Exploring an antibody interface with an anti-sigma factor antagonist

The target is an anti-sigma factor antagonist from Spirochaetota, possibly a single domain of it: MNQLALKEKIGVNYMLLELTGTLDSYTITELQEKLFEYIADTNVVLDSSQIIQVDSSGVGLILAGHNDAESSGTKLFIMNPSEPVKRALERTGFFDMFHIIHSVTEVSDD

The starting antibody Fv, with its heavy chain (HC) and light chain (LC) each numbered sequentially: VH: EVTLKESGPALVKPTQTLTLTCTFSGFSLSRLGIAVGWIRQPPGKALEWLANIWSNDNKYYNPSLKNRLTISKDTSKNQVVLTMTNMDPVDTATYYCARIDALWFDVWGQGTMVTVSS VL: DIQMTQSPSSLSASVGDRVTITCLASEDIDSSVAWYQQKPGKAPKLLIYATSSLQSGVPSRFSGSGSGTDYTLTISSLQPEDFATYYCQQENLFSSTFGGGTKVEIK

Predicted structure:
């Protein structure tokens, strides 16, 4: 059974969502609800270092979150993407558009 | 306000090439993660996706039609152009262009009816 | 080729009824689903994206759910203005596939 664990941590100008497990159409709902809720008002950081598998629905959510952030004046950051996440984002051809970071200290509004 | 409008011939003869232009306003196809796609609908039938073009110039085509389709964009004119070769009466349909946000078509043009007939 | 099979192809219901439309993906394409409403003579309108997210301006009586290959659109209390054809669409970067449509008629 595919599972995704999600933990939230509040930063000064971001919400950190720590993700562990599989991000796919079976596990995506909680992340989707929180991401769209938060990204309207603050930056969101997805710690994806512990994601072992991601499918097209997960990639679609990341794209949608990125676009919603652009429209809201916030940013979606992808922190420490695991190899599966990195390869999935690279396969889109849009890897350079994503805000890839290695620490929450890199979060900026510019 | 985001709008899209299709333009092109209402009548095309079999074997001719159809060229359709999507002119849009209210957004720029220079933003990453944004695209324009084409969808058609024969009278009384289902929607059929044709092609997408992304802001980074990535292009994807319906596999059953890819040998007949070419999509391009002119970002400075806010236009996307679809070319479909070797038209046949079965290609008679309303042709829509639509904005893609991530993976879904969030804003649609009104459509343009194209009839393929001798 | 990815196929999206919608059922039923048509249905009749009364105002106030709960309506459920199903969309089945051909197999593990591992994608989410969008839902569109199309009224006669009009362009389609996005209702639901990313399987369960409601597009701005869409009434809350519409909801989407599903995972894997099985996805549903639910209208919790059918209204006269909901007479339309509904389409599902596979949300995939490399190809987009629409279902065959479900025509909802008001009794």
């Amino acid at each position: 059974m595919n599972q995704l664990a999600l933990k939230e941590k509040i930063g000064v100008n971001y919400m950190l969502l720590e993700l562990t497990g599989t991000l796919d159409s079976y596990t995506i709902t909680e992340l989707q609800e929180k991401l769209f809720e938060y990204i309207a008002d603050t930056n969101v950081v997805l710690d994806s270092s512990q994601i072992i598998q991601v499918d097209s629905s997960g990639v679609g959510l990341i794209l949608a979150g990125h676009n919603d952030a652009e429209s809201s004046g916030t940013k979606l950051f992808i922190m420490n993407p695991s190899e599966p996440v990195k390869r999935a984002l690279e396969r889109t051809g849009f890897f350079d558009m994503f805000h890839i970071i290695h620490s929450v200290t890199e979060v900026s509004d510019d | 306000e985001v709008t899209l409008k299709e333009s092109g011939p209402a009548l095309v003869k079999p074997t001719q090439t159809l060229t359709l232009t999507c002119t849009f306003s209210g957004f720029s196809l220079s933003r990453l993660g944004i695209a324009v796609g084409w969808i058609r609908q024969p009278p009384g039938k289902a929607l059929e996706w044709l092609a997408n073009i992304w802001s980074n110039d990535n292009k994807y085509y319906n596999p059953s039609l890819k040998n007949r389709l070419t999509i391009s964009k002119d970002t400075s004119k806010n236009q996307v152009v679809l070319t479909m070769t070797n038209m046949d009466p079965v290609d008679t349909a309303t042709y829509y262009c639509a904005r893609i946000d991530a993976l879904w078509f969030d804003v649609w043009g009104q459509g343009t009816m194209v009839t393929v007939s001798s | 080729d990815i196929q999206m099979t919608q059922s039923p192809s048509s249905l009749s219901a009364s105002v106030g009824d709960r309506v459920t439309i199903t969309c089945l993906a051909s197999e593990d394409i591992d994608s989410s689903v969008a839902w569109y409403q199309q009224k006669p003579g009009k362009a389609p309108k996005l209702l639901i994206y990313a399987t369960s997210s409601l597009q701005s301006g869409v009434p809350s009586r519409f909801s989407g759910s599903g995972s894997g290959t099985d996805y549903t659109l639910t209208i919790s209390s059918l209204q006269p203005e909901d007479f339309a054809t509904y389409y599902c669409q596979q949300e995939n970067l490399f190809s987009s596939t629409f279902g065959g449509g479900t025509k909802v008629e008001i009794k």

All structures and effects described here are computed predictions, and none has been checked in the laboratory.

Problem: LC Asp30 rests against the target's Asp55, another negative charge, and shares a backbone hydrogen bond with target Ser56. What does LC D30K do?

Solution: Predicted affinity falls sharply, and no reliable binding pose emerges. Lysine looks like a natural partner for Asp55, so charge alone does not explain this. The starting design remains the best design so far.

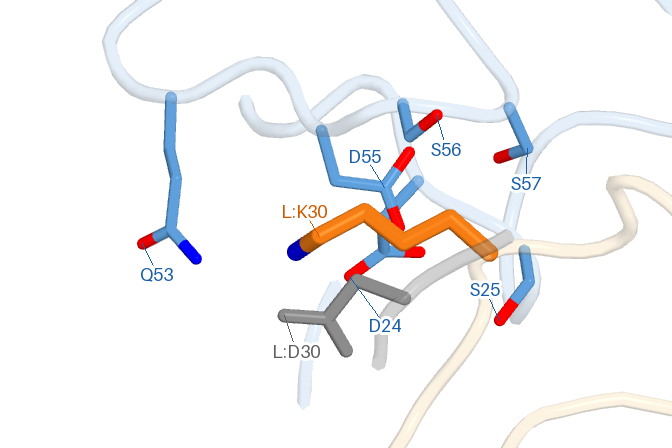
LC D30K overlaid on the earlier pose near target Asp24, Asp55 and Ser56, with the old side chain gray, the new one orange and target residues blue. These views use one predicted model apiece and draw its polar contacts as dashes; the description keeps to bonds found in a majority of the models.

Problem: LC Ser31 only grazes target Ser25, Asp55, Ser56 and Ser57. How does LC S31Q fare?

Solution: The mutant is expected to be a much weaker binder. Its placement is uncertain, and the longer glutamine may not fit here.

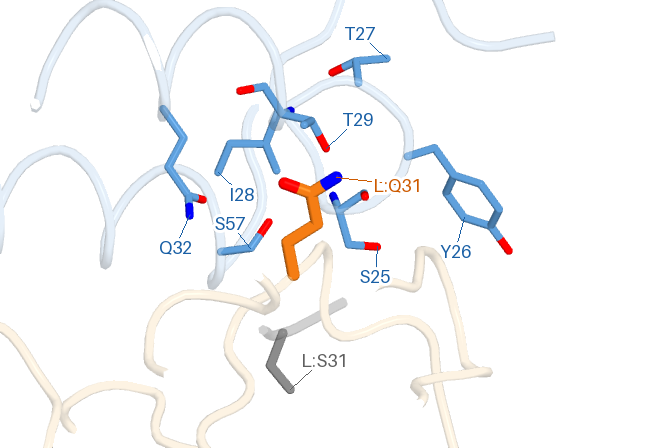
LC S31Q overlaid on the earlier pose near target Ser25, Tyr26 and Ser57.

Problem: LC Ile29 has no lasting target contact, while LC Phe94 lies against target Arg91. What follows from LC I29H with LC F94L?

Solution: The pair is predicted to be very harmful, leaving no dependable pose. Histidine might disturb its own loop, or leucine might cover Arg91 poorly; the effects cannot be separated.

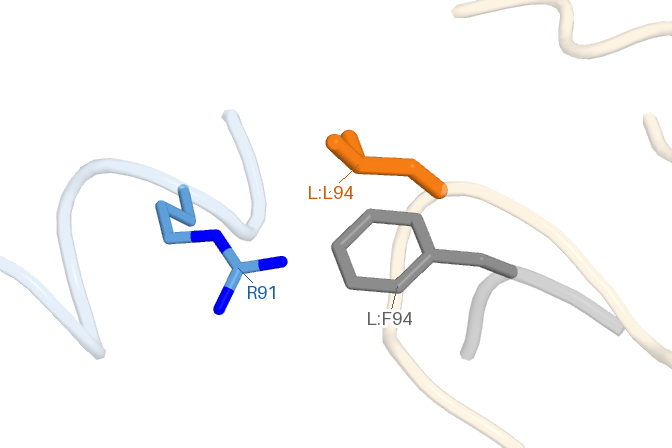
LC F94L beside target Arg91.

Problem: The backbone of HC Gly33 hydrogen-bonds to target Asn67, and LC Ser53 bonds to target Gln32. What if HC G33N and LC S53I are combined?

Solution: Predicted affinity falls steeply, and the complex is poorly defined. Isoleucine lacks serine's hydroxyl and asparagine adds polar bulk near hydrophobic target residues, so either could be responsible.

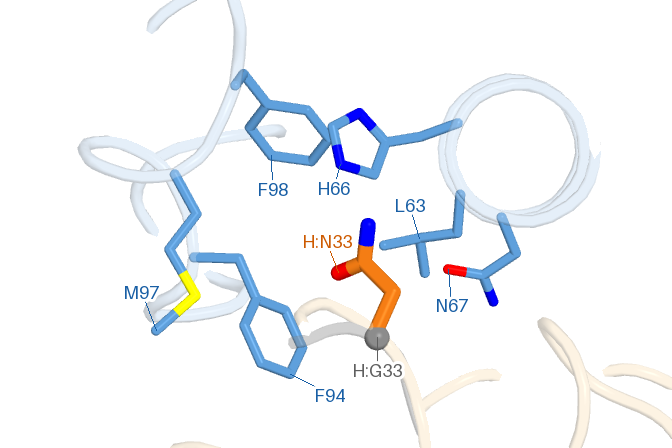
HC G33N among target Leu63, Asn67, Phe94 and Met97.

Problem: HC Ala102 sits against target Leu63 and Ala64, and LC Ser52 hydrogen-bonds to target Gln32. What comes of HC A102W with LC S52H?

Solution: This mutant is expected to be a weaker binder. HC Trp102 bonds to the target's Ser56 backbone and covers its Val59, Gly60, Leu63 and Thr92, while LC His52 meets target Ser25 and bonds to its backbone. The antibody shifts, gaining contacts with target Asn67 and Tyr26, but HC Asp101, Leu103 and Trp104 lose their hold on target Asn67, Gly60 and Ala64, respectively. Those losses probably outweigh the gains.

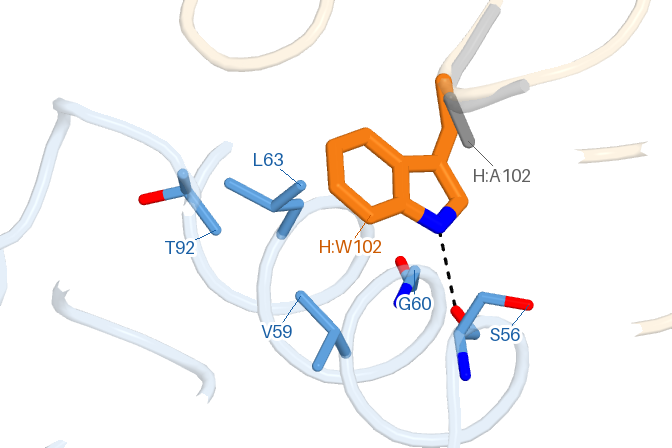
HC A102W near target Ser56, Leu63 and Thr92, with the earlier binder overlaid on the new pose.

Problem: HC Leu32 leans on target Met97, and LC Ser53 bonds to target Gln32. How do HC L32D and LC S53T perform together?

Solution: They are predicted to be very harmful, with no trustworthy pose. A charge suits methionine poorly, although threonine's extra methyl could also interfere.

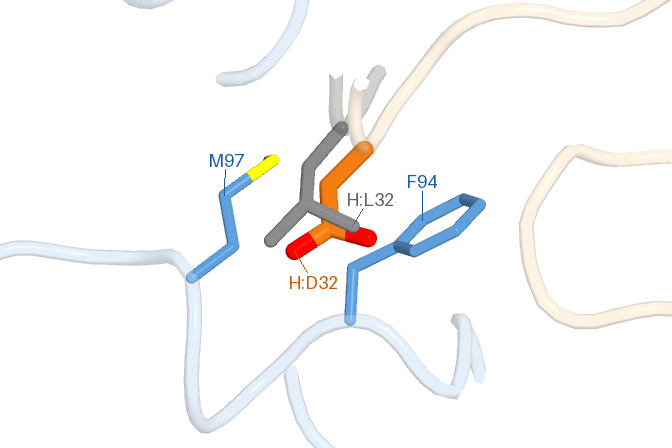
HC L32D near target Phe94 and Met97.

Problem: LC Ala50 hydrogen-bonds through its backbone to target Gln32. What is the effect of LC A50S?

Solution: Predicted affinity falls a long way, and the binding geometry becomes unclear. Serine could make the same backbone bond, so that contact offers no explanation.

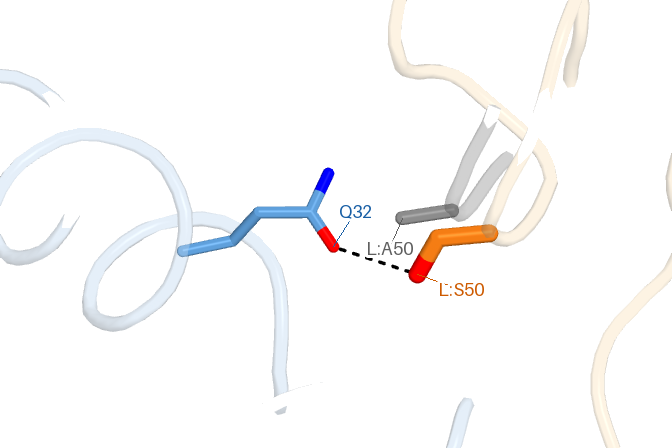
LC A50S beside target Gln32.

Problem: HC L32H puts histidine in place of the leucine touching target Met97. What happens?

Solution: A much weaker binder is expected, with no settled pose. The polar ring may be a poor substitute for leucine's hydrophobic surface.

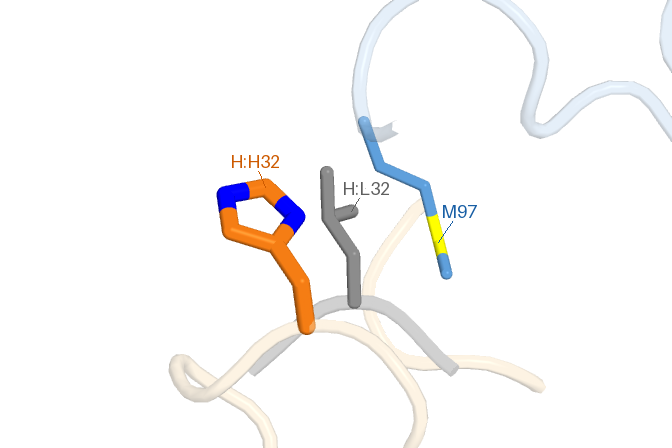
HC L32H overlaid on the earlier pose beside target Met97.

Problem: How does HC L32W fare, with tryptophan replacing that same leucine next to target Met97?

Solution: It too is predicted to be very harmful, and the antibody cannot be placed reliably. Since tryptophan is largely hydrophobic, leucine's size and shape probably matter as well.

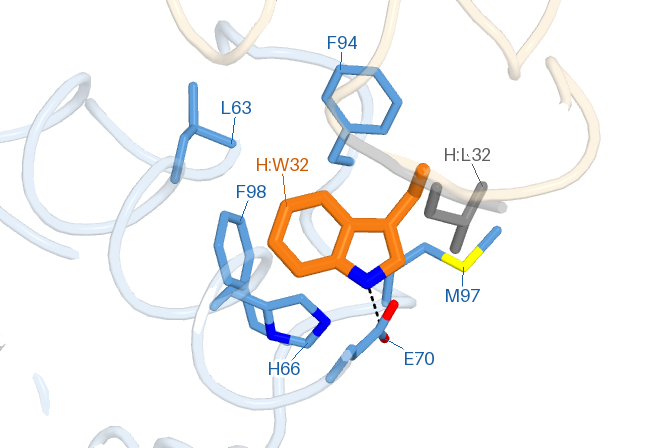
HC L32W among target His66, Phe94 and Met97.

Problem: HC Arg31 brushes target Asn67, Glu70 and Ser71, and HC Leu32 contacts target Met97. What does HC R31N with HC L32M do?

Solution: Predicted affinity falls greatly, leaving the pose in doubt. That fits a preference for leucine's branched shape, but removing the arginine could also be the cause.

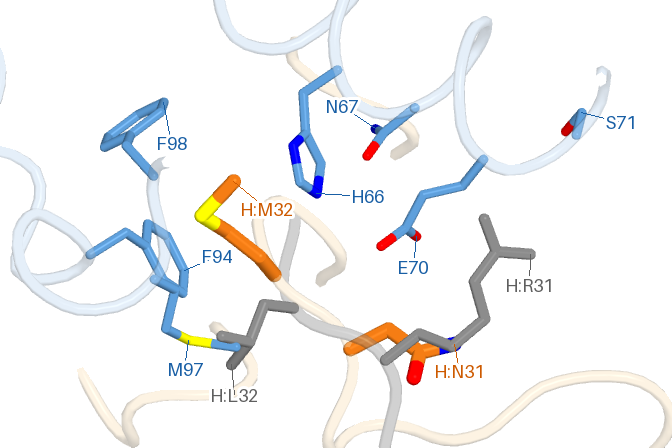
HC R31N and L32M near target Asn67, Glu70 and Met97.

Problem: HC Trp54 lies against target Phe94, and HC Ala102 against target Leu63 and Ala64. What results from HC W54Y with HC A102H?

Solution: The mutant is expected to be a far weaker binder and has no convincing pose. Both mutants that enlarge HC Ala102 fare badly, suggesting limited room, though neither isolates that change. Tyrosine may also cover target Phe94 less well.

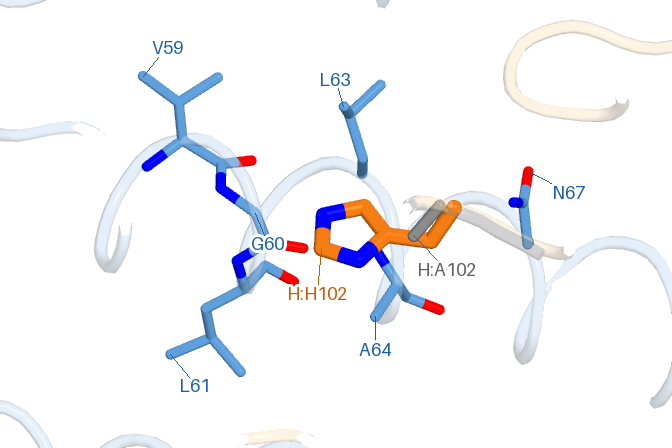
HC A102H overlaid on the earlier pose near target Gly60, Leu63 and Ala64.

Problem: LC Ser53 hydrogen-bonds to target Gln32. What does LC S53N do on its own?

Solution: The change is predicted to be very harmful, and no clear arrangement emerges. Asparagine can also form hydrogen bonds, so serine's small size may be what counts, consistent with the isoleucine and threonine mutants.

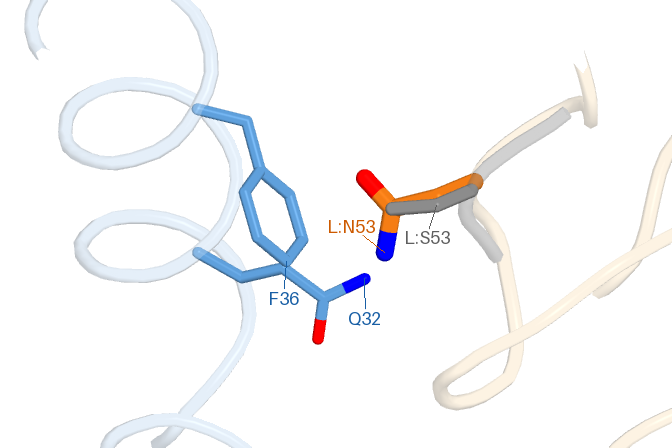
LC S53N overlaid on the earlier pose near target Gln32 and Phe36.

Problem: The framework residue LC Tyr49 rests on target Phe36, next to the backbone bond from LC Ala50 to target Gln32. What about LC Y49I with LC A50Y?

Solution: Predicted affinity falls heavily, without a credible pose. Moving the aromatic ring along by one position may sacrifice the Phe36 contact, crowd the target helix, or both.

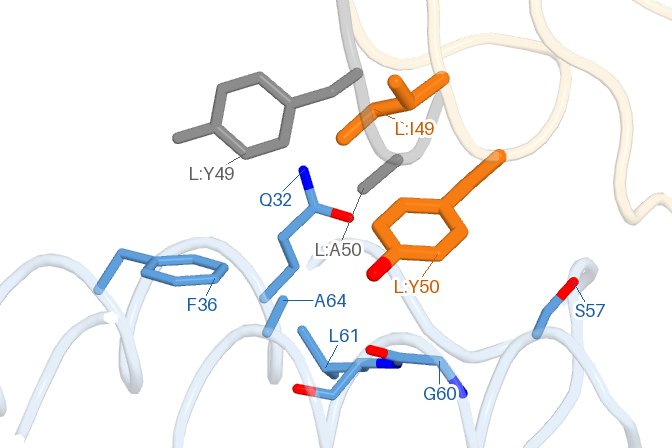
LC Y49I and A50Y near target Gln32, Phe36 and Leu61.

Problem: LC Ser52 bonds to target Gln32, and LC Phe94 contacts target Arg91. How does LC S52I with LC F94V turn out?

Solution: A weaker binder is expected. LC Ile52 merely skims target Thr29, Gln32 and Glu33, and LC Val94 makes no consistent contact. The lost hydrogen bond, the lost aromatic packing or both probably account for this.

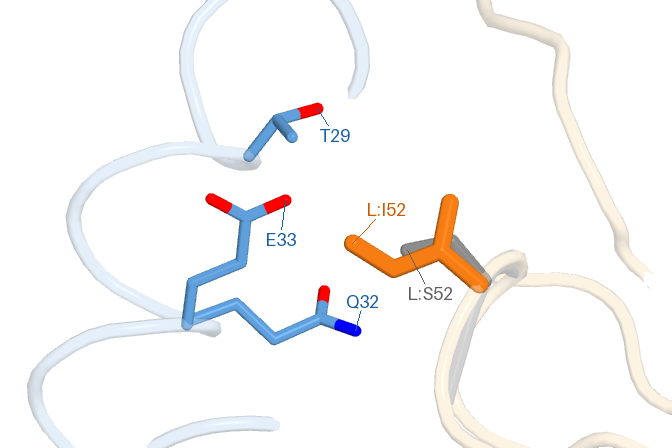
LC S52I near target Thr29, Gln32 and Glu33.

Problem: HC Gly33 bonds through its backbone to target Asn67, and LC Ser52 bonds to target Gln32. What follows from HC G33A with LC S52H?

Solution: Predicted affinity rises, and both changes are carried forward in the best design so far. HC Ala33 keeps the backbone bond and nestles against target Leu63 and Met97. LC His52 trades the hydrogen bond for packing against target Thr29 and Gln32, and LC Leu93 now reaches target Leu63. Fuller packing is the likely reason, though neither change can be credited alone.

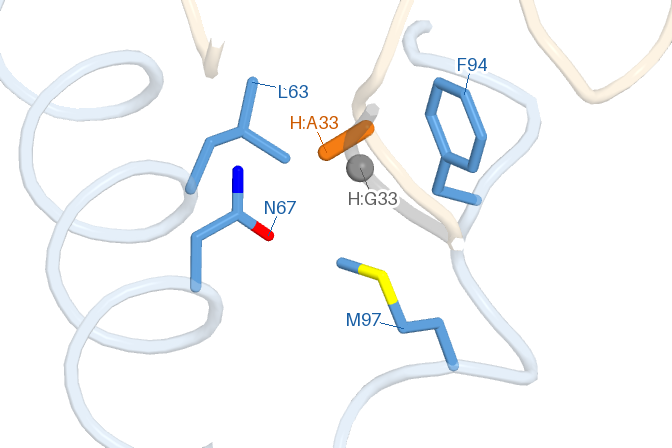
HC G33A among target Leu63, Asn67, Phe94 and Met97.

Problem: In this new background, LC Leu93 touches target Leu63 and Thr92. What does LC L93I do?

Solution: It is predicted to be very helpful and joins the best design so far. LC Ile93 keeps the Thr92 contact but gives up Leu63. Elsewhere, HC Asn58 gains a hydrogen bond to the target's Thr92 backbone, and the LC Glu91 backbone gains one to target Ser56. Branching closer to the backbone may let the neighboring loops seat better.

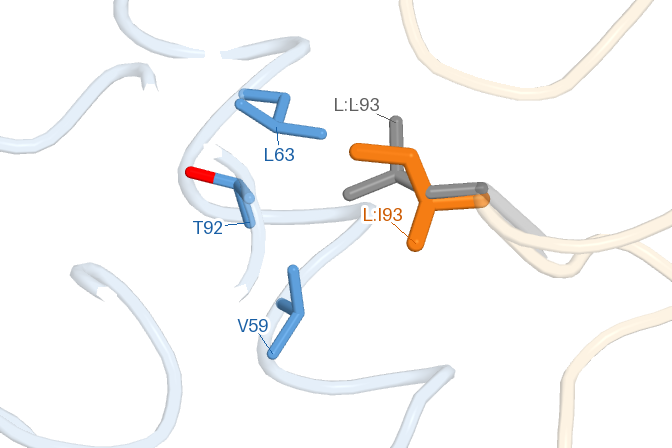
LC L93I near target Val59, Leu63 and Thr92.

Problem: HC Ile34 makes only glancing contact with target Asn67. What is the effect of HC I34D?

Solution: Predicted affinity falls, so the change is dropped. HC Asp34 has no stable target contact, although LC Ile93 gains one with target Phe94. The contacts do not explain the decline; isoleucine may support its own loop in a way that a charged residue cannot.

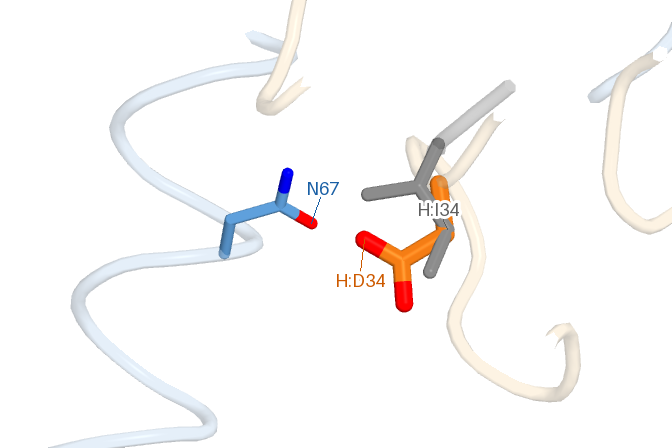
HC I34D near target Asn67.

The best design overall carries HC G33A, LC S52H and LC L93I, and is expected to be a much stronger binder than the starting design: VH: EVTLKESGPALVKPTQTLTLTCTFSGFSLSRLAIAVGWIRQPPGKALEWLANIWSNDNKYYNPSLKNRLTISKDTSKNQVVLTMTNMDPVDTATYYCARIDALWFDVWGQGTMVTVSS VL: DIQMTQSPSSLSASVGDRVTITCLASEDIDSSVAWYQQKPGKAPKLLIYATHSLQSGVPSRFSGSGSGTDYTLTISSLQPEDFATYYCQQENIFSSTFGGGTKVEIK

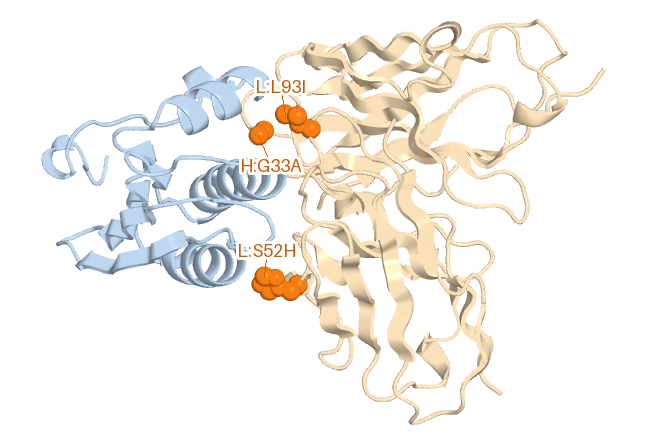
The whole final complex, with the target pale blue, the binder pale orange and the changed side chains as orange spheres.

The predictions favor a close fit along the target helix running through Gly60, Leu63, Ala64 and Asn67. It is met by small side chains at HC Ala33 and Ala102, hydrophobic ones at HC Leu103 and Trp104, and hydrogen bonds to Asn67 from HC Asp101 and the HC Ala33 backbone. Around it, the aromatic HC Trp54, LC Tyr49 and LC Phe94 cover target Phe94, Phe36 and Arg91, respectively.

Near target Thr92, isoleucine is favored over leucine at LC 93, while the polar HC Asn56 and Asn58 bond to the target backbone. Around target Gln32, the predictions favor alanine at LC 50 and serine at LC 53, with histidine at LC 52 when it accompanies HC Ala33. LC Asp30, Ser67 and Gly68 meet the target loop containing Ser25 and Tyr26.

The predictions argue against replacing HC Leu32, which lies against target Glu70 in the final complex, and against glutamine at LC 31, aspartate at HC 34 and, less certainly, large rings at HC 102. They also disfavor lysine at LC 30, despite its acidic neighbors on the target. Modest changes that refine the existing fit do best, though even one added hydroxyl can be costly.